Scientist: The target is ADP-ribose pyrophosphatase from Hyphomicrobium.

Target sequence: MPRDAHDEACPILHDTAHRTGPWPRAAASAVLFRGESVLLVERGSDPDAGHWSLPGGTIEAGETAEEAARREAHEETGLYGHMEGLAGVYDVIDRDDNGNVVLHYVIACYFGSAVDGQPRPASDVRQAEFVALDKLQDLRLTNGTRCVIEKAWQLLAADVAQAVAKASERE

Starting minibinder: RFPRNWDPEEAMEILISWARMALKAMGLEGASREQIRPVVKEVAQRFLGTDDEEIIESAVDELLR

The two are predicted to dock like this:
């Protein structure tokens, strides 16, 4: 059953085609801004083919969650992100008809910027694009993606404001 | 990763939009040049990797329009 129309709170990661354990697994994703646009990927594989989500995937042994977010963004889009901080942690849980957990990701989502280069889709994504924030309603986003983007945008603004205030204190 | 391979017009647009965002978050809509410049400078340094005074003043000029 496609997950695109469900009221799920979290983005769906596209880098797993098979729902085998063990669960839960740790994953990371990235909200990368360029001006008033955000880097998104169109899913190329069922069940979410045609839906747009944040770049992201499973955390590999030996890397931090932030490193995973950066690596996955590069693997899926060719771009490296400059991470500013954590936007949040959320769960994606899927159950079969018997109520058994068949997928559970704990996702650390980082925000930042990707100000250099042009995205090129890779791995199993169909498209990778910077999408204007005021055009997000024109896309079919996975559940929770818009909310995370909006939170990340507010956090970015607060970080800049804080950095300016700190610089003024040192003068 | 600095410096950038950007189109200069795109870089200026990004600088202006993020500076405007930060000014709004600070409650500084309608601010003076002296209030705007440090915000533009921080955005330019932090996200674009530049201290170029001509770039900074051009963005300040646009924000004052």
């Amino acid at each position: 059953m496609p997950r695109d129309a469900h009221d799920e709170a979290c983005p769906i990661l596209h880098d797993t085609a098979h729902r085998t354990g063990p669960w839960p697994r740790a994953a990371a994703s990235a909200v990368l801004f360029r001006g008033e646009s955000v880097l998104l990927v169109e899913r190329g594989s069922d069940p979410d083919a045609g839906h747009w989500s944040l770049p992201g995937g499973t955390i590999e042994a030996g890397e931090t969650a932030e490193e995973a977010a950066r690596r996955e963004a590069h693997e899926e889009t060719g771009l490296y992100g400059h991470m500013e901080g954590l936007a949040g942690v959320y769960d994606v849980i899927d159950r079969d008809d018997n109520g058994n957990v068949v997928l559970h990701y704990v996702i650390a989502c980082y925000f930042g910027s990707a100000v250099d280069g042009q995205p090129r889709p890779a791995s199993d994504v169909r498209q990778a694009e910077f999408v204007a924030l005021d055009k997000l309603q024109d896309l079919r986003l996975t559940n929770g993606t818009r909310c995370v983007i909006e939170k990340a945008w507010q956090l970015l603004a607060a970080d800049v404001a804080q950095a300016v205030a700190k610089a003024s204190e040192r003068e | 990763r600095f410096p950038r391979n950007w189109d200069p017009e795109e870089a200026m647009e990004i600088l202006i939009s993020w500076a405007r965002m930060a000014l709004k978050a600070m409650g500084l809509e309608g601010a003076s040049r002296e209030q705007i410049r440090p915000v533009v400078k921080e955005v330019a340094q932090r996200f674009l990797g530049t201290d170029d005074e001509e770039i900074i003043e051009s963005a300040v000029d646009e924000l004052l329009r």

Colleague: Every structure and outcome here is a computed prediction, with no binding measurements behind it.

Scientist: Could the binder substitutions R4V and M21T weaken the predicted interaction?

Colleague: Yes, they likely weaken it, so the start remains the working design. Loop residue R4 only grazes the target's D116, while M21, in the binder's first helix, lies against W153, L156 and A157 of a target helix. The variant has no reliable pose, so neither its contacts nor the responsible substitution can be identified.

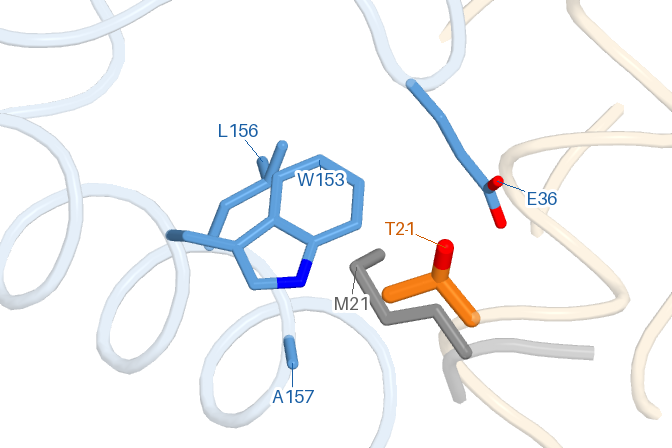
M21T beside the target's E36, W153, L156 and A157, with the old side chain gray, the new one orange and target residues blue. Only one of the repeated predictions is pictured each time, with dashes for its possible hydrogen bonds; the text counts only contacts that most of the models share.

Scientist: Is a variant with I14F and F47H predicted to bind more weakly or more strongly?

Colleague: More weakly, by prediction, and we drop it. I14, in the first helix, rests on the target's R34 and G35. F47, in the second, meets its E84, L156 and V160. A polar histidine may suit that largely hydrophobic patch poorly, but the pose is uncertain and both positions change together.

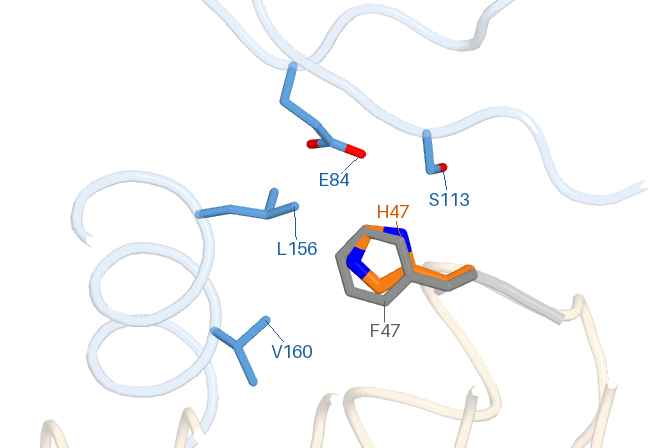
F47H near the target's E84, S113, L156 and V160.

Scientist: Does I14A alone make a better or a worse binder?

Colleague: Neither; it is predicted to stay comparable, and we keep I14. Alanine loses the target's R34 and only brushes G35, which suggests that isoleucine's packing there contributes little.

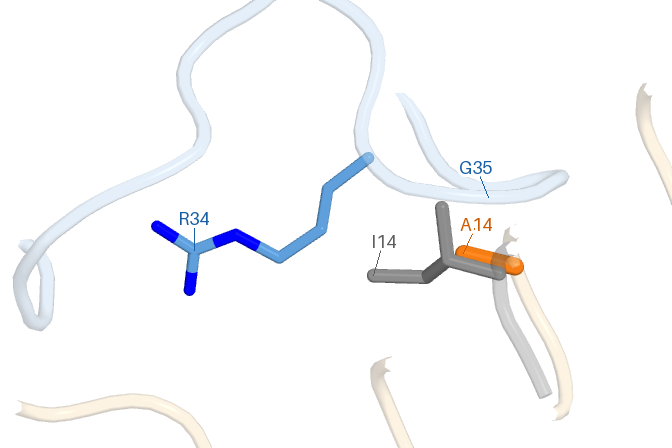
I14A beside the target's R34 and G35.

Scientist: Could W6V with M21G weaken the interaction?

Colleague: Unlikely; the pair is expected to strengthen it, and this becomes the working design. Binder loop position 6 shifts from the target's V115 to D116. Glycine gives up methionine's packing on the target helix and only skims E36 and W153. Elsewhere, the binder's N5, P38 and E42 gain contacts while W18, A22 and M26 lose some. Less bulk may let the binder settle differently, but the contacts don't clearly explain the gain or single out either substitution.

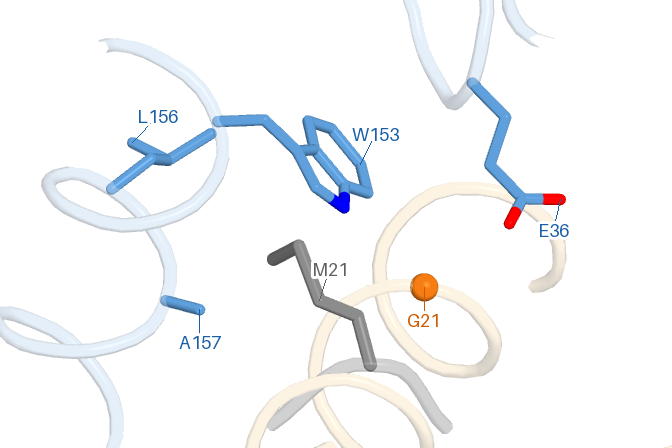
M21G near the target's E36, W153, L156 and A157.

Scientist: Is E42D with F47I expected to bind more weakly or more strongly than that?

Colleague: Much more weakly, the predictions say, so we discard it. Both sit in the binder's second helix, where E42 lies along the target's V160, A163 and V164, and F47 now meets E84, S113 and L156. The smaller replacements may fall short of those surfaces, though without a trustworthy pose that is conjecture.

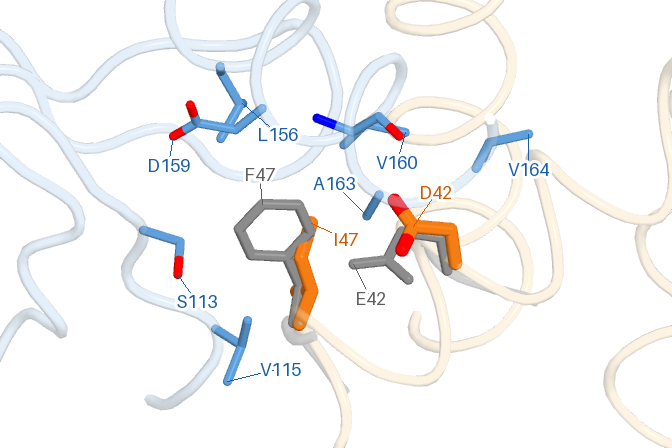
F47I and E42D laid onto the earlier design's pose, near the target's S113, V115, L156, D159, V160, A163 and V164.

Scientist: Does A22F make the binder better or worse?

Colleague: Far better, by prediction, and it joins the working design. This first-helix alanine hardly reaches the target's W153, A157 and V160. Phenylalanine presses against them and L156, apparently filling an underused hydrophobic space. The binder's M26 also gains V160, and its R46 trades a backbone hydrogen bond with D159 for a salt bridge. The gain comes despite the binder's W18 losing a hydrogen bond to G35 and P38 leaving V164.

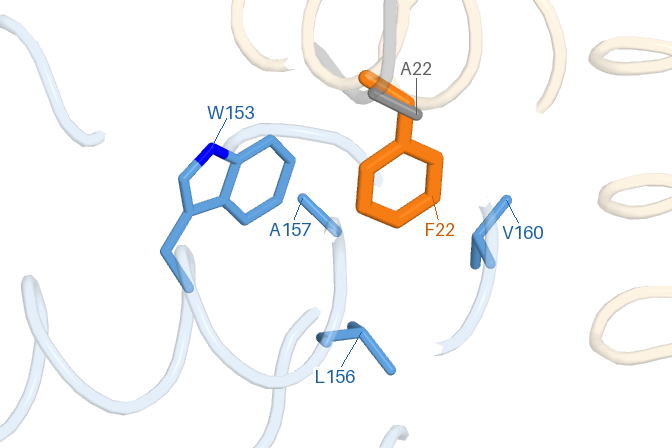
A22F at the target's W153, L156, A157 and V160.

Scientist: Could V6R with W18N weaken the modelled interaction?

Colleague: Yes, it likely weakens it greatly, and we take neither. W18, in the first helix, spans the target's F33, R34, G35, S113, V115 and W153. Asparagine keeps only G35, hydrogen bonding to its backbone, and the binder's S17, R46 and F47 lose contacts too. R6 adds a salt bridge to the target's D116, but that probably cannot make up for the lost aromatic packing.

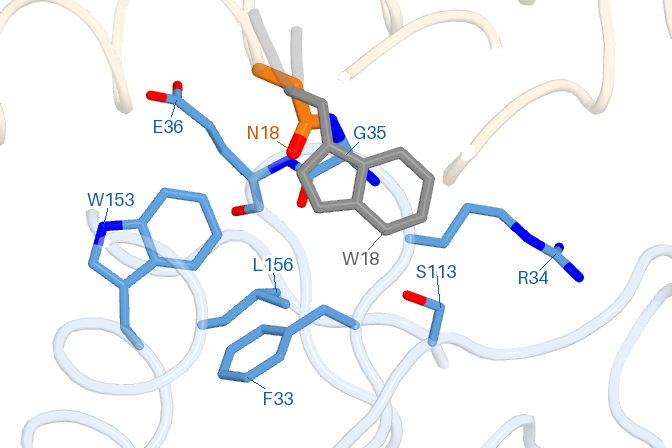
W18N among the target's F33, R34, G35, E36, S113, W153 and L156.

Scientist: Would E10D with L48T be predicted to bind more weakly or more strongly?

Colleague: Probably neither; the predictions come out roughly equal, and the working design stands. E10, in the first helix, is just within reach of the target's R34 and Q118, and L48, in the second, rests on V115. Neither replacement holds a steady contact, and the binder's W18 shifts from V115 to L156. The lost contacts seem dispensable.

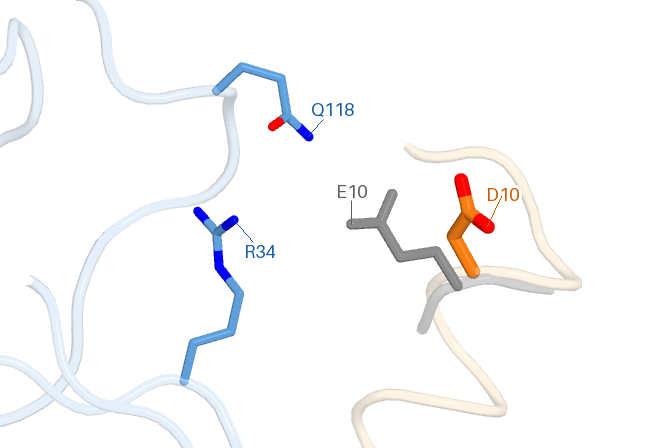
E10D near the target's R34 and Q118.

Scientist: Do W18F and A25T make a better or a worse binder?

Colleague: A better one, the predictions say, and both carry forward. F18 retains the target's F33, R34, G35 and W153 while releasing S113 and V115, so a smaller ring seems sufficient. Further along the first helix, A25 only grazes the target's W153, Q154 and A157, whereas threonine sits against W153 and A157 and hydrogen bonds to W153. The binder's R46 loses its D159 salt bridge. Either substitution, or both, could account for the gain.

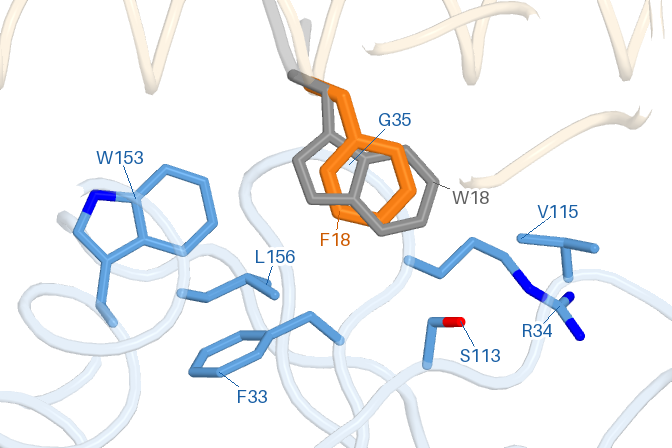
W18F among the target's F33, R34, G35, S113, V115, W153 and L156.

Scientist: Could F18N weaken the interaction?

Colleague: Yes, it is predicted to weaken it severely, so F18 stays. Asparagine again hydrogen bonds to the target's G35 backbone but abandons F33, R34 and W153, and the binder's E10 loses a hydrogen bond to Q118. With the substitution isolated, we can infer that a small polar group is a poor trade for the ring.

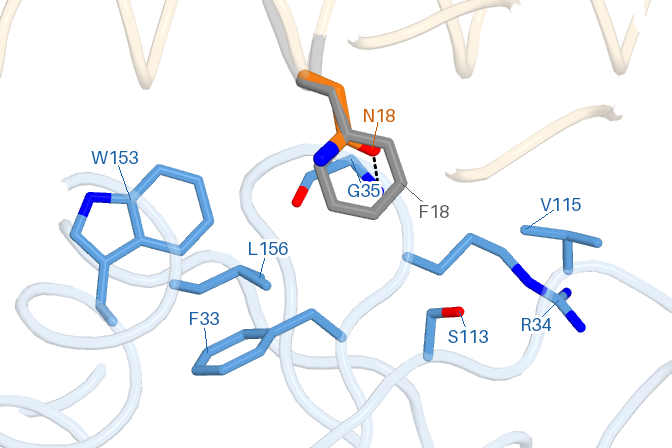
F18N among the target's F33, R34, G35, S113, V115, W153 and L156.

Scientist: Would I14E with F18E be expected to bind more weakly or more strongly?

Colleague: Far more weakly, as modelled, and we set it aside. I14 now rests on the target's R34 and V115, while glutamate there brings a negative charge close to the like-charged D116. E18 keeps R34 and G35 and bonds to the G35 backbone, but loses F33 and W153. The binder's E10 and S17 also lose contacts, though F2 picks up V115. Repulsion and lost packing may both contribute.

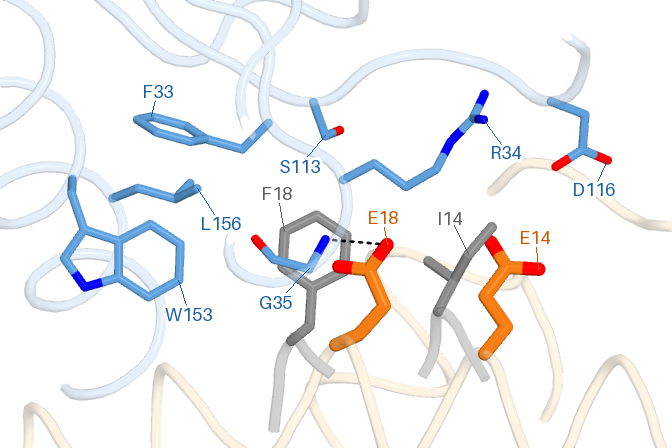
F18E and I14E near the target's F33, R34, G35, S113, D116, W153 and L156.

Scientist: Do N5F and I14L make the binder better or worse?

Colleague: Neither; predicted binding is comparable, so we adopt neither. Leucine covers the target's R34 and V115 as isoleucine does. In the binder's loop, N5 skims D116, whereas F5 settles on V115. The binder's F18 gains V115 too, but L48 loses it, and E10 loses its bonds to R34 and Q118. These changes may simply offset one another.

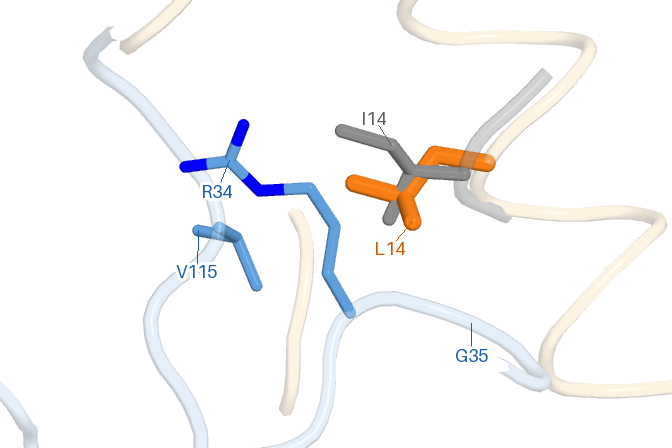
I14L beside the target's R34, G35 and V115.

Scientist: Could F2M weaken the computed interaction?

Colleague: Unlikely; it should stay similar, and we keep F2. Neither side chain makes lasting contact with the target from this loop position, which probably explains the indifference.

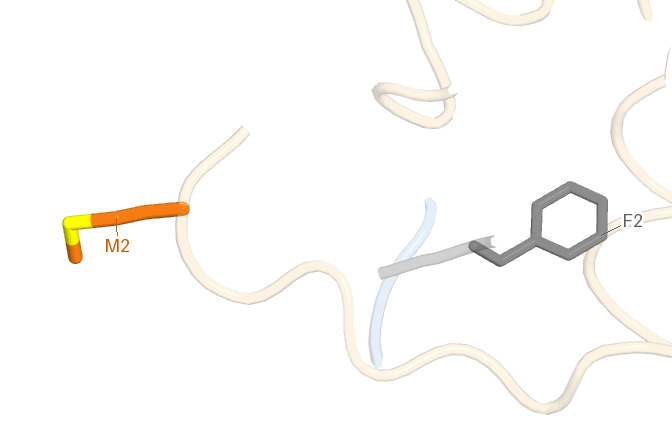
F2M with the old binder laid onto the new pose and no target residue close enough to draw.

Scientist: Is V39I with R46H predicted to bind more weakly or more strongly?

Colleague: Probably neither; modelled binding is roughly equal, and the working design is unchanged. Both are in the second helix. V39 brushes the target's V164, and isoleucine adds only a light touch on V160. R46 forms a salt bridge with the target's E84, bonds to the D159 backbone and lies against D159 and V160. Histidine keeps only E84, through packing and a hydrogen bond, and the binder's E42 loses V160. The contacts don't explain why this costs so little.

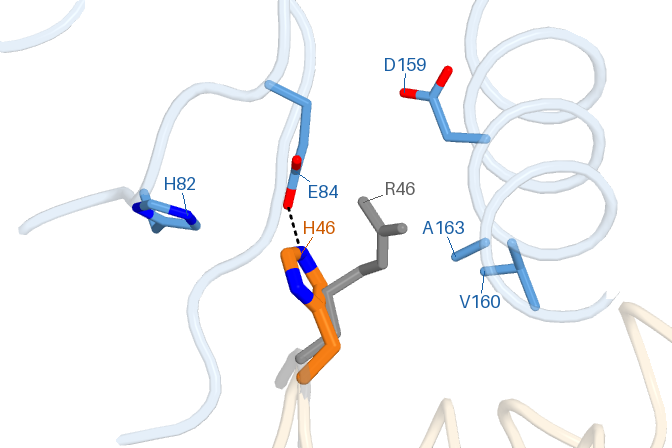
R46H near the target's H82, E84, D159, V160 and A163.

Scientist: Do E10A and T25P make a better or a worse binder?

Colleague: Neither; it is expected to stay comparable, so E10 and T25 remain. Alanine removes a salt bridge to the target's R34 and a hydrogen bond to Q118. Proline keeps A157 but loses the packing and hydrogen bond at W153, and the binder's M26 and R46 come off V160. Proline can also strain a helix, so the tolerance is unexplained, but these polar bonds appear nonessential.

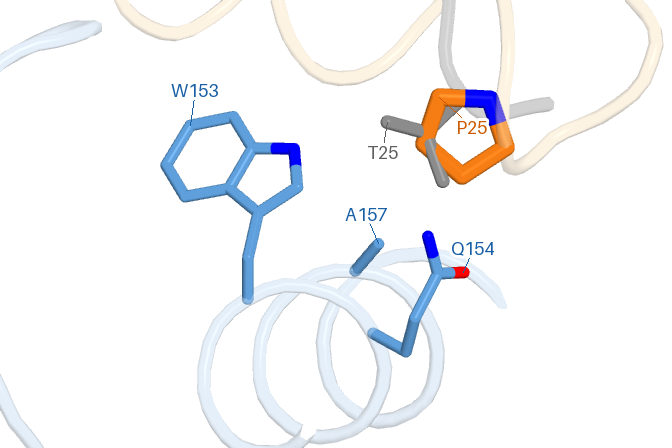
T25P beside the target's W153, Q154 and A157.

Scientist: Could F18H weaken the interaction?

Colleague: Yes, it is expected to weaken it, though less than asparagine does, and we retain F18. Histidine holds the target's F33, R34 and G35 and adds a bond to the G35 backbone, but loses W153. Its ring probably preserves part of the packing while being too small and polar to match phenylalanine.

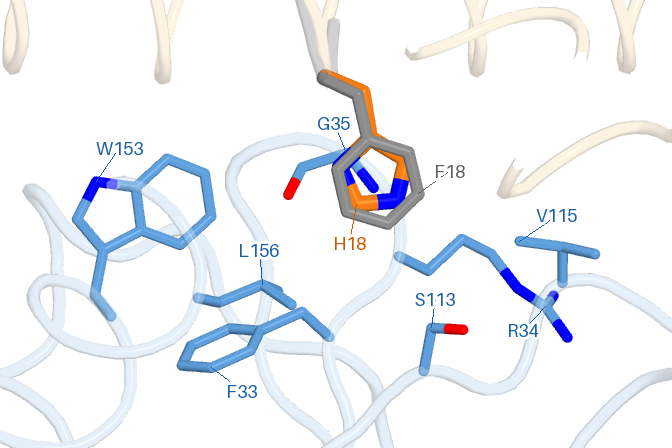
F18H among the target's F33, R34, G35, S113, V115, W153 and L156.

Scientist: Which design is best overall?

Colleague: The working design from round nine, carrying W6V, W18F, M21G, A22F and A25T. Its interface is confidently modelled, and it is predicted to bind far better than the start.

Final sequence: RFPRNVDPEEAMEILISFARGFLKTMGLEGASREQIRPVVKEVAQRFLGTDDEEIIESAVDELLR

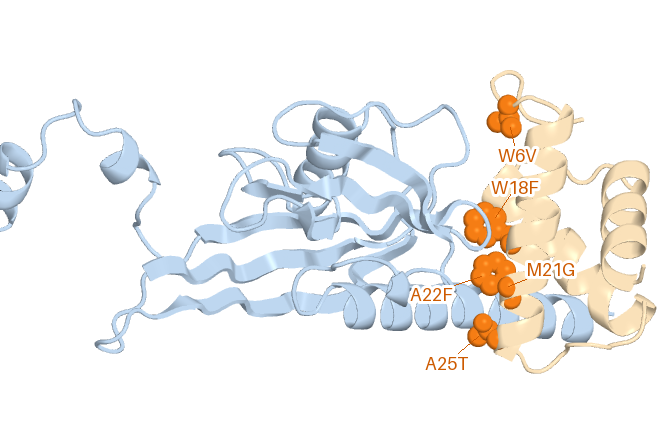
The final complex, with the target pale blue, the binder pale orange and side chains that differ from the start as orange spheres.

Scientist: What does this target want from a binder?

Colleague: The predictions favor hydrophobic aromatic rings at binder positions 18 and 22. F22 covers the target helix at W153, L156, A157 and V160, while F18 links W153 with F33, R34 and G35. Tryptophan also serves at 18, but asparagine and histidine fare worse despite their backbone hydrogen bond, as does glutamate in a paired change.

On the binder's second helix, they favor keeping F47 against the target's S113, L156 and V160, and E42 along V160, A163 and V164, although neither is tested alone. V6, G21 and T25 likewise owe their place to paired substitutions. Binder position 14 accepts alanine, leucine or isoleucine, but a negative charge there, near the target's D116, looks risky. Positions 2, 10, 25, 46 and 48 seem tolerant. Above all, the predictions favor filling the hydrophobic surface around the target's W153 and avoiding any trade of that packing for a polar bond.